Redesigning a minibinder against a bacterial cupin protein

The target was an (S)-ureidoglycine aminohydrolase cupin domain-containing protein from Hyphomicrobiales, possibly a single domain of it. The site centered on an extended stretch near its N-terminus, where nonpolar residues lie among glutamates.

Target sequence: MTLHRLDPSAAEPIIEPVAADRVLAGAPQTIVRVTYDAPAERLCAGEWEAGVGTWRVSYEEWEYCLVTAGRCIVTGDDGTRIEAGPGDSFVLEPGFSGTWEVVEPMRKHWVIRTP

Starting minibinder, 94 residues: MTEEEARKIIEEIISNPEFEDEDEDLEEIKNDPDLKIIDLQKIEVEDFSIWMAKFELKSGKPFYINVSEQYNVYLSIRGRVYKYDPNEKVFKRR

The predicted pose of the binder on its target:
Amino acid sequence: MTLHRLDPSAAEPIIEPVAADRVLAGAPQTIVRVTYDAPAERLCAGEWEAGVGTWRVSYEEWEYCLVTAGRCIVTGDDGTRIEAGPGDSFVLEPGFSGTWEVVEPMRKHWVIRTP
Amino acid sequence: MTEEEARKIIEEIISNPEFEDEDEDLEEIKNDPDLKIIDLQKIEVEDFSIWMAKFELKSGKPFYINVSEQYNVYLSIRGRVYKYDPNEKVFKRR
Repeated sequence: MTLHRLDPSAAEPIIEPVAADRVLAGAPQTIVRVTYDAPAERLCAGEWEAGVGTWRVSYEEWEYCLVTAGRCIVTGDDGTRIEAGPGDSFVLEPGFSGTWEVVEPMRKHWVIRTP
Repeated sequence: MTEEEARKIIEEIISNPEFEDEDEDLEEIKNDPDLKIIDLQKIEVEDFSIWMAKFELKSGKPFYINVSEQYNVYLSIRGRVYKYDPNEKVFKRR
């Protein structure tokens, strides 16, 4: 099948609290729903939610993000900074290292390509 | 799914975990002989019921296993998610 409907409400939630050694503020928890899974193509897509908090991230994958609710601020160790709310999109490239701050409980659609 | 059923599934899988990928975190999981469930709780999200088990590695890093009512098993560590393939008995990156 080469056409797929993506339906987050039908996907099983995968729940992960953010590890304390990465947390800078709050007690954030993430919920991931995978809606498209093509490991042979090294592609995956889905929906992600997070509560208020700030934590460190590092990326080995390529990721496209589209914020659909809430607000975040993503800041690289190189000083680059993006504030994003509903309708805003951005890309994180392999090698990105920095912080993810969730200012208002947020939701995003995402697509990743793994190395 | 009962707590006892979820615990049994998780303990069987984690007794000899295998991963399709190789990285430092996964090697730490494979090589820790003392892995135990630190906390096991049932979480309701909308129409889904999930059992979530917390583990802690010797390094202090936590990781989590989710088990669904459909017996799907997921492992999460530092924002990376793996799904257990029960036929191959291996976790595969999602």

All structures and binding outcomes described here were computed, not measured.

The binder laid its strands against target residues A10 to A19, while its terminal R93 and R94 formed salt bridges with target E61 and D37. Each new design was made from, and compared with, the best so far, called the working design.

The first design combined two binder mutations, E12D and I50V. The binder's E12, in the first helix, had no lasting contact with the target, while I50, on the second strand, rested against target P13. With this pair, the binder's predicted hold tightened. D12 also stayed out of the interface, and V50 only grazed target P13 and I15. These contacts did not explain the gain, and neither mutation could be credited alone. Both were carried forward.

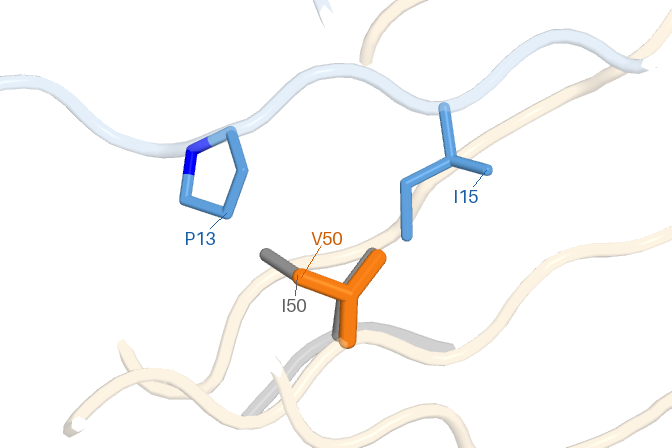
I50V beside target P13 and I15, with the old side chain gray, the new one orange and target residues blue. The close-ups each come from a single predicted structure, whose polar contacts are dashed; the text goes by what most predictions agree on, which may be fewer bonds.

Next came S76A, on the fourth strand, where the serine lay against target E16. In a word, the prediction was better. Alanine kept that contact, and binder Y74 now packed against target E12. The serine's hydroxyl had made no hydrogen bond to the target, so removing it may have spared the cost of burying an unpaired polar group. S76A joined the working design.

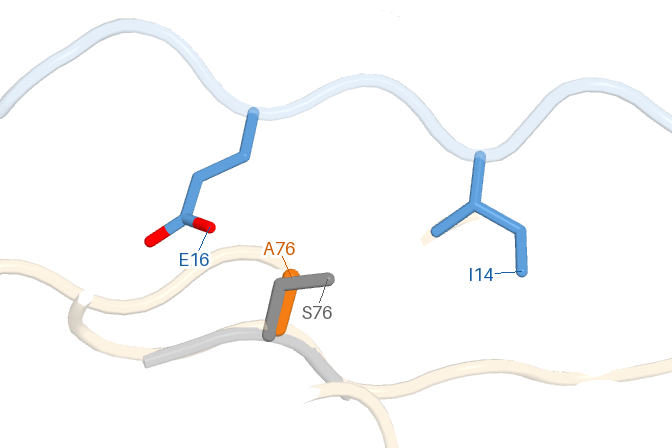
S76A with target I14 and E16.

D21E lengthened an acidic binder loop residue that had no regular partner on the target. Relative to the working design, it left the modelled association about the same. The glutamate found no partner either, as might be expected of a conservative change outside the interface. It was not kept.

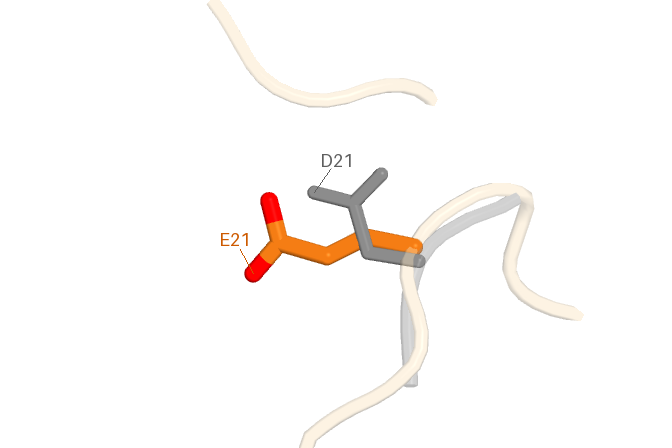
D21E, with no target residue near enough to draw.

The following design paired V50Y with N66R. In the working design, V50 touched target P13 and I15, while N66, on the third strand, lay against target I14 and I15 and hydrogen-bonded to the I15 backbone. Carrying both mutations, the binder was expected to attach far less firmly. It could not be placed reliably on the target, so there were no new contacts to inspect. Either larger side chain might have crowded the interface, and the pair was dropped.

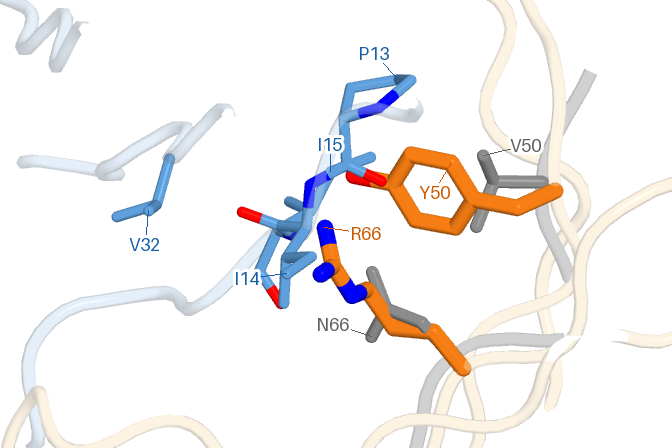
N66R and V50Y laid onto the earlier design's pose, with target P13, I14, I15 and V32.

M52V shortened a second-strand residue that spanned target I15 and P17. With it, the computed hold loosened. Valine reached I15 but not P17. Binder V50 also lost touch with I15, and binder R78 lost a salt bridge it had made with target D21. Methionine's long, flexible side chain probably covered a distance that valine could not, and M52 stayed.

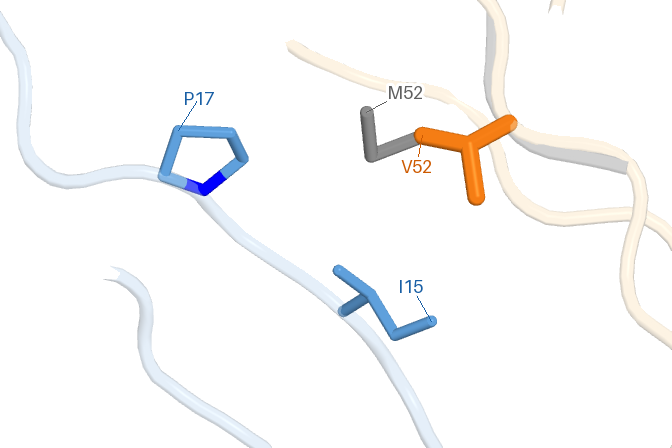
M52V with target I15 and P17.

V50I and A76S together restored two starting residues, replacing the valine against target P13 and I15 and the alanine against target E16. Summed up briefly, the prediction was much worse. The restored residues touched the same partners. Elsewhere, binder R80 gained a salt bridge with target E60 and binder E46 moved away from the like-charged target E49, but binder F48 and R78 lost their contacts with target A10 and D21. Undoing S76A plausibly contributed, although the share due to V50I was not isolated. Neither reversal was kept.

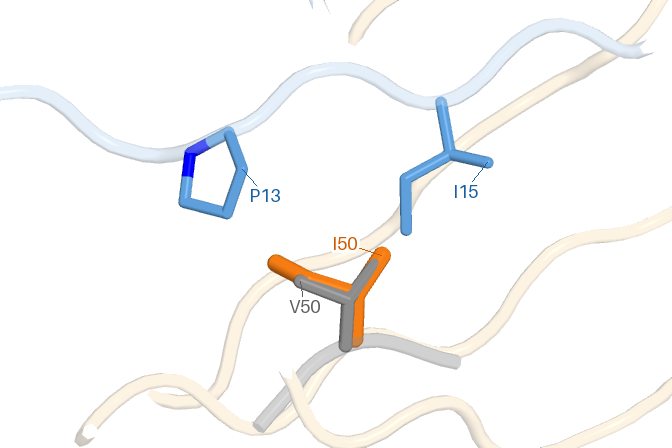
V50I with target P13 and I15.

I43V trimmed a first-strand residue that leaned on target I15. Compared with the working design, it did not appreciably alter the predicted association. Valine still reached I15, suggesting that isoleucine's extra carbon added little. The working design retained I43.

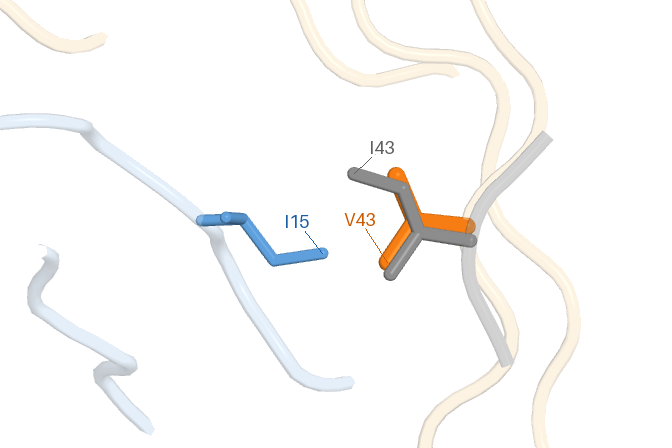
I43V with target I15.

S68D changed a third-strand serine that sat against target E12 and hydrogen-bonded to it. Carrying this mutation, the binder was predicted to attach much less firmly, and no dependable bound arrangement emerged. A hydroxyl can donate a hydrogen bond to glutamate, whereas aspartate normally cannot and brings a negative charge of its own. The mutation probably turned attraction into repulsion, and it was discarded.

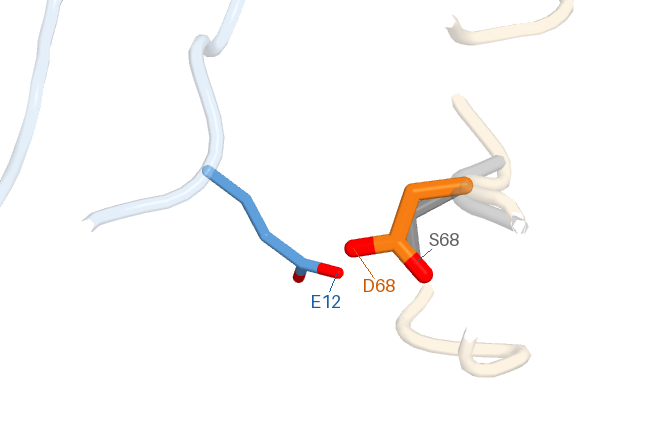
S68D laid onto the earlier design's pose, with target E12.

N66I put a nonpolar residue of similar size in place of the asparagine that touched target I14 and bonded to the I15 backbone. With it, the modelled hold loosened sharply, and the binder's position became uncertain. Isoleucine's side chain cannot form hydrogen bonds, so nonpolar packing apparently could not substitute for the amide, though the branched shape may also have fitted poorly. N66 stayed.

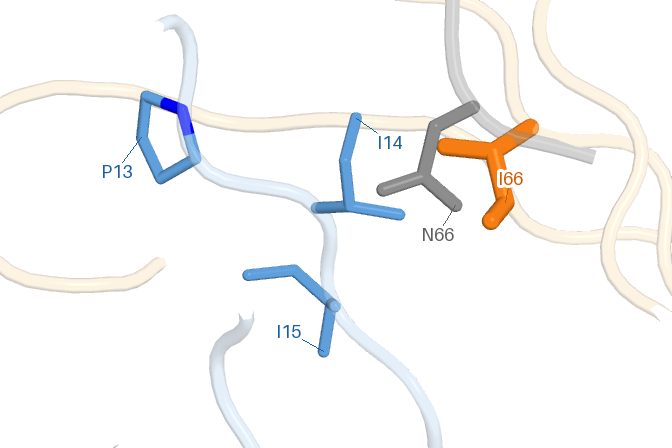
N66I with target P13, I14 and I15.

N66H exchanged the same asparagine, beside target I14 and I15, for a polar ring. In short, the prediction was far worse. No trustworthy placement was found. Histidine can form hydrogen bonds, but its ring presumably could not offer one at the distance and angle that the target backbone required. It was set aside.

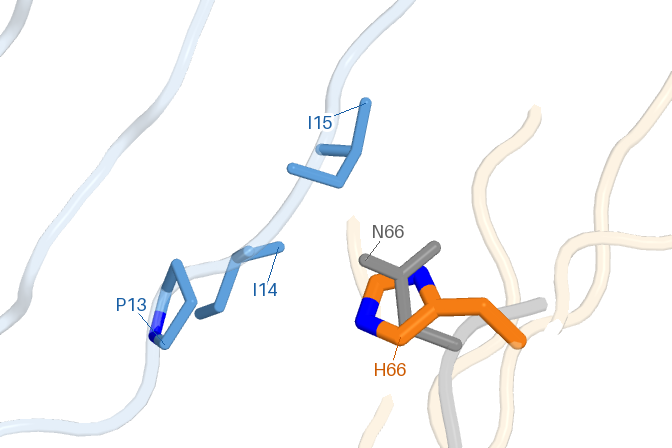
N66H with target P13, I14 and I15.

Y74V replaced a fourth-strand tyrosine that packed against target E12 and I14 and hydrogen-bonded to that glutamate. Relative to the working design, it greatly weakened the computed association. Valine kept only the I14 contact, and the salt bridge from binder R78 to target D21 disappeared. Tyrosine seemed to do two jobs, covering a nonpolar residue with its ring and reaching a carboxylate with its hydroxyl. It was retained.

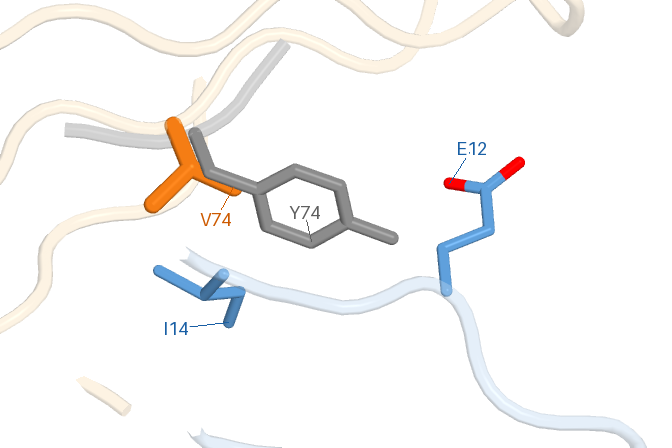
Y74V with target E12 and I14.

I43Y placed an aromatic ring where isoleucine had met target I15. Carrying it, the binder was expected to attach about as firmly as before. Tyrosine touched I15 too, as valine had, so this position appeared tolerant of different sizes. The working design did not change.

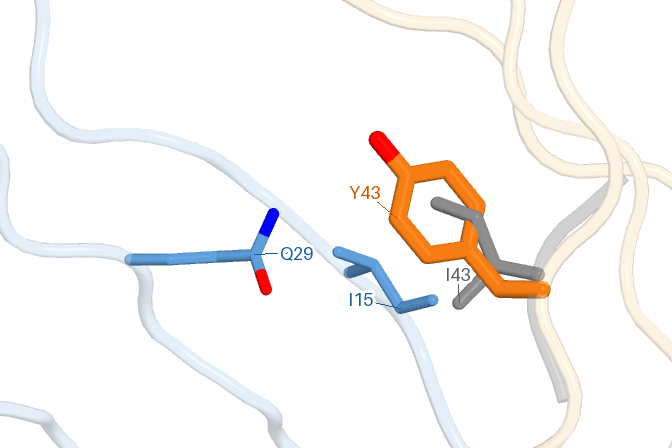
I43Y with target I15 and Q29.

N66W put the largest side chain in place of the asparagine bonded to the backbone of target I15. With it, the predicted hold became far looser, leaving no credible bound structure. Tryptophan was probably both too bulky and unable to reproduce the amide's hydrogen bond. It was not adopted.

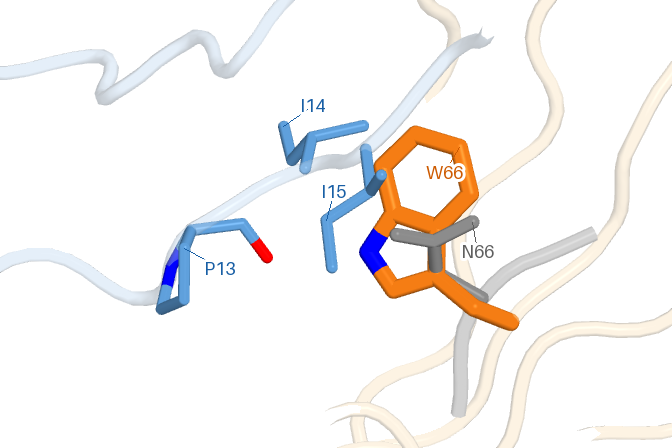
N66W laid onto the earlier design's pose, with target P13, I14 and I15.

Y74M substituted a flexible, nonpolar chain for the tyrosine that bridged target E12 and I14. Put simply, the computed result was much worse. Methionine touched I14 but not E12, and packing from binder F48 to target A10 and from binder S68 to target E12 was lost, along with the R78 salt bridge. Since methionine, like valine, fell far short, nonpolar length seemed no replacement for the ring and hydroxyl. Y74 stayed.

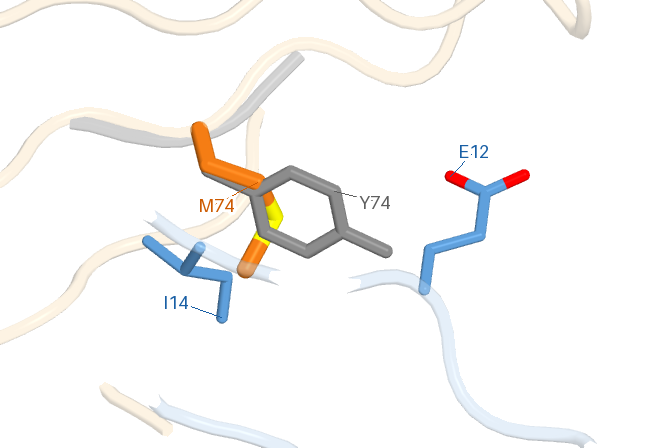
Y74M with target E12 and I14.

Another design combined N66H and A76S, changing the asparagine against target I14 and I15 and the alanine against target E16. Relative to the working design, the pair severely weakened the predicted association. This time the binder could be placed, and H66 touched I14 and I15 without the backbone hydrogen bond. S76 only brushed target P17. Binder V81 gained contact with target E16, but binder F48, P62 and Y64 lost theirs with target A10, A19 and E16, respectively. The missing bond fitted the earlier reading of N66H, though serine may have added to the loss. Both were dropped.

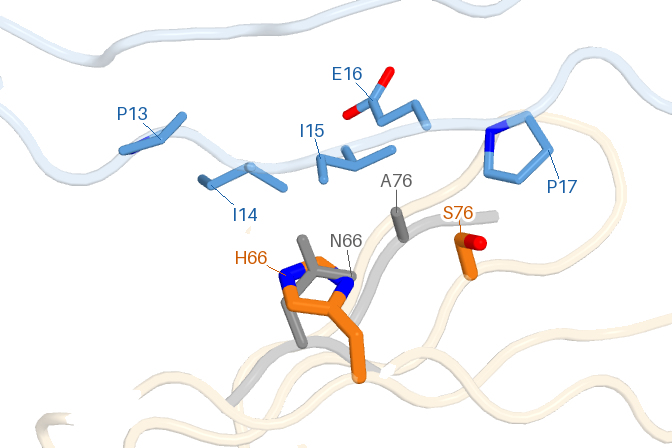
N66H and A76S with target P13, I14, I15, E16 and P17.

N66R was then made alone, again replacing the amide that bonded to the backbone of target I15. Carrying it, the binder was expected to attach far less firmly, and it had no well-defined position. Arginine could therefore cause a large loss without V50Y. It is rich in hydrogen-bond donors, but they probably lay too far along the side chain to stand in for asparagine, which was kept.

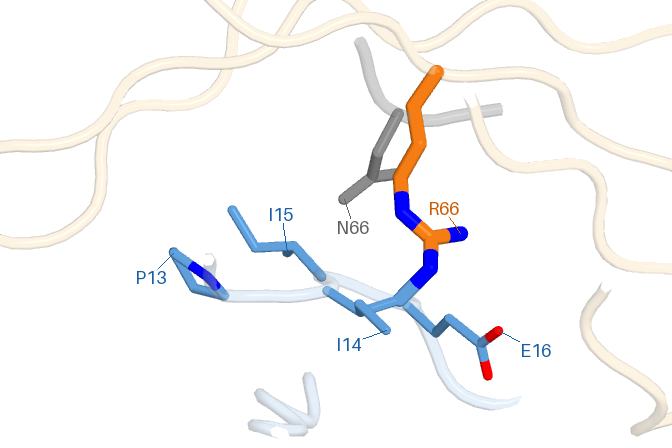
N66R with target P13, I14, I15 and E16.

R78Y changed a binder loop residue that formed a salt bridge with target D21, lay against target R22 and hydrogen-bonded through its own backbone to target E16. With it, the modelled hold tightened. Tyrosine preserved the backbone bond, packed against target A19, D21 and R22, and hydrogen-bonded to D21. Binder Y74 lost its packing against target E12 but kept the hydrogen bond. The new ring's broader contact, perhaps helped by removing a positive charge beside R22, likely outweighed the lost salt bridge. R78Y was carried forward.

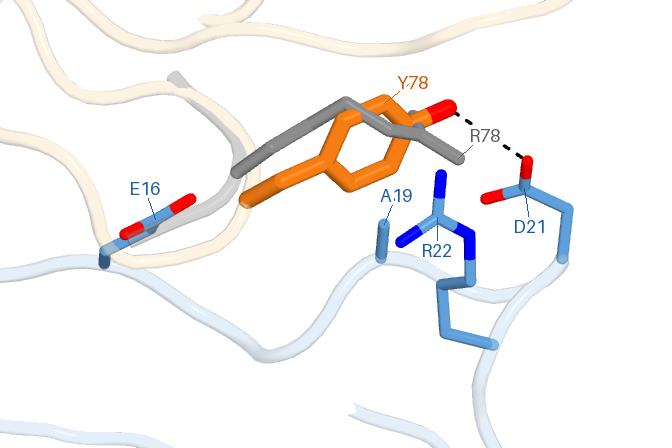
R78Y with target E16, A19, D21 and R22.

The best design overall carried E12D, I50V, S76A and R78Y. Its interface was modelled with confidence, and it was predicted to bind far better than the starting design.

Final sequence: MTEEEARKIIEDIISNPEFEDEDEDLEEIKNDPDLKIIDLQKIEVEDFSVWMAKFELKSGKPFYINVSEQYNVYLAIYGRVYKYDPNEKVFKRR

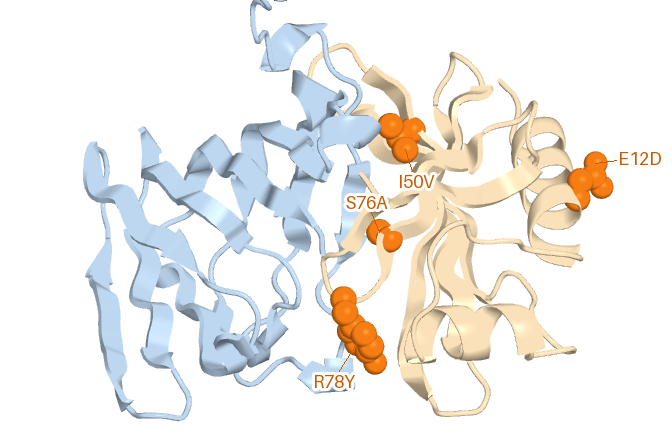
The final complex, with the target pale blue, the binder pale orange and side chains that differ from the start as orange spheres.

Taken together, the predictions favored a binder that covered the target's nonpolar P13, I14, I15 and P17 while meeting the nearby polar groups precisely. On the binder, that meant asparagine at 66 for the backbone of target I15, and the hydroxyls of S68 and Y74 for target E12. They also favored methionine's reach at 52, a small nonpolar alanine at 76, and tyrosine at 78 against target A19, D21 and R22. Valine suited position 50, although its benefit was never isolated, and position 43 accepted isoleucine, valine or tyrosine. The changes to avoid, by these predictions, were a nonpolar or larger residue at 66, a negative charge at 68, a short side chain at 52, a return to serine at 76, and loss of the ring and hydroxyl at 74.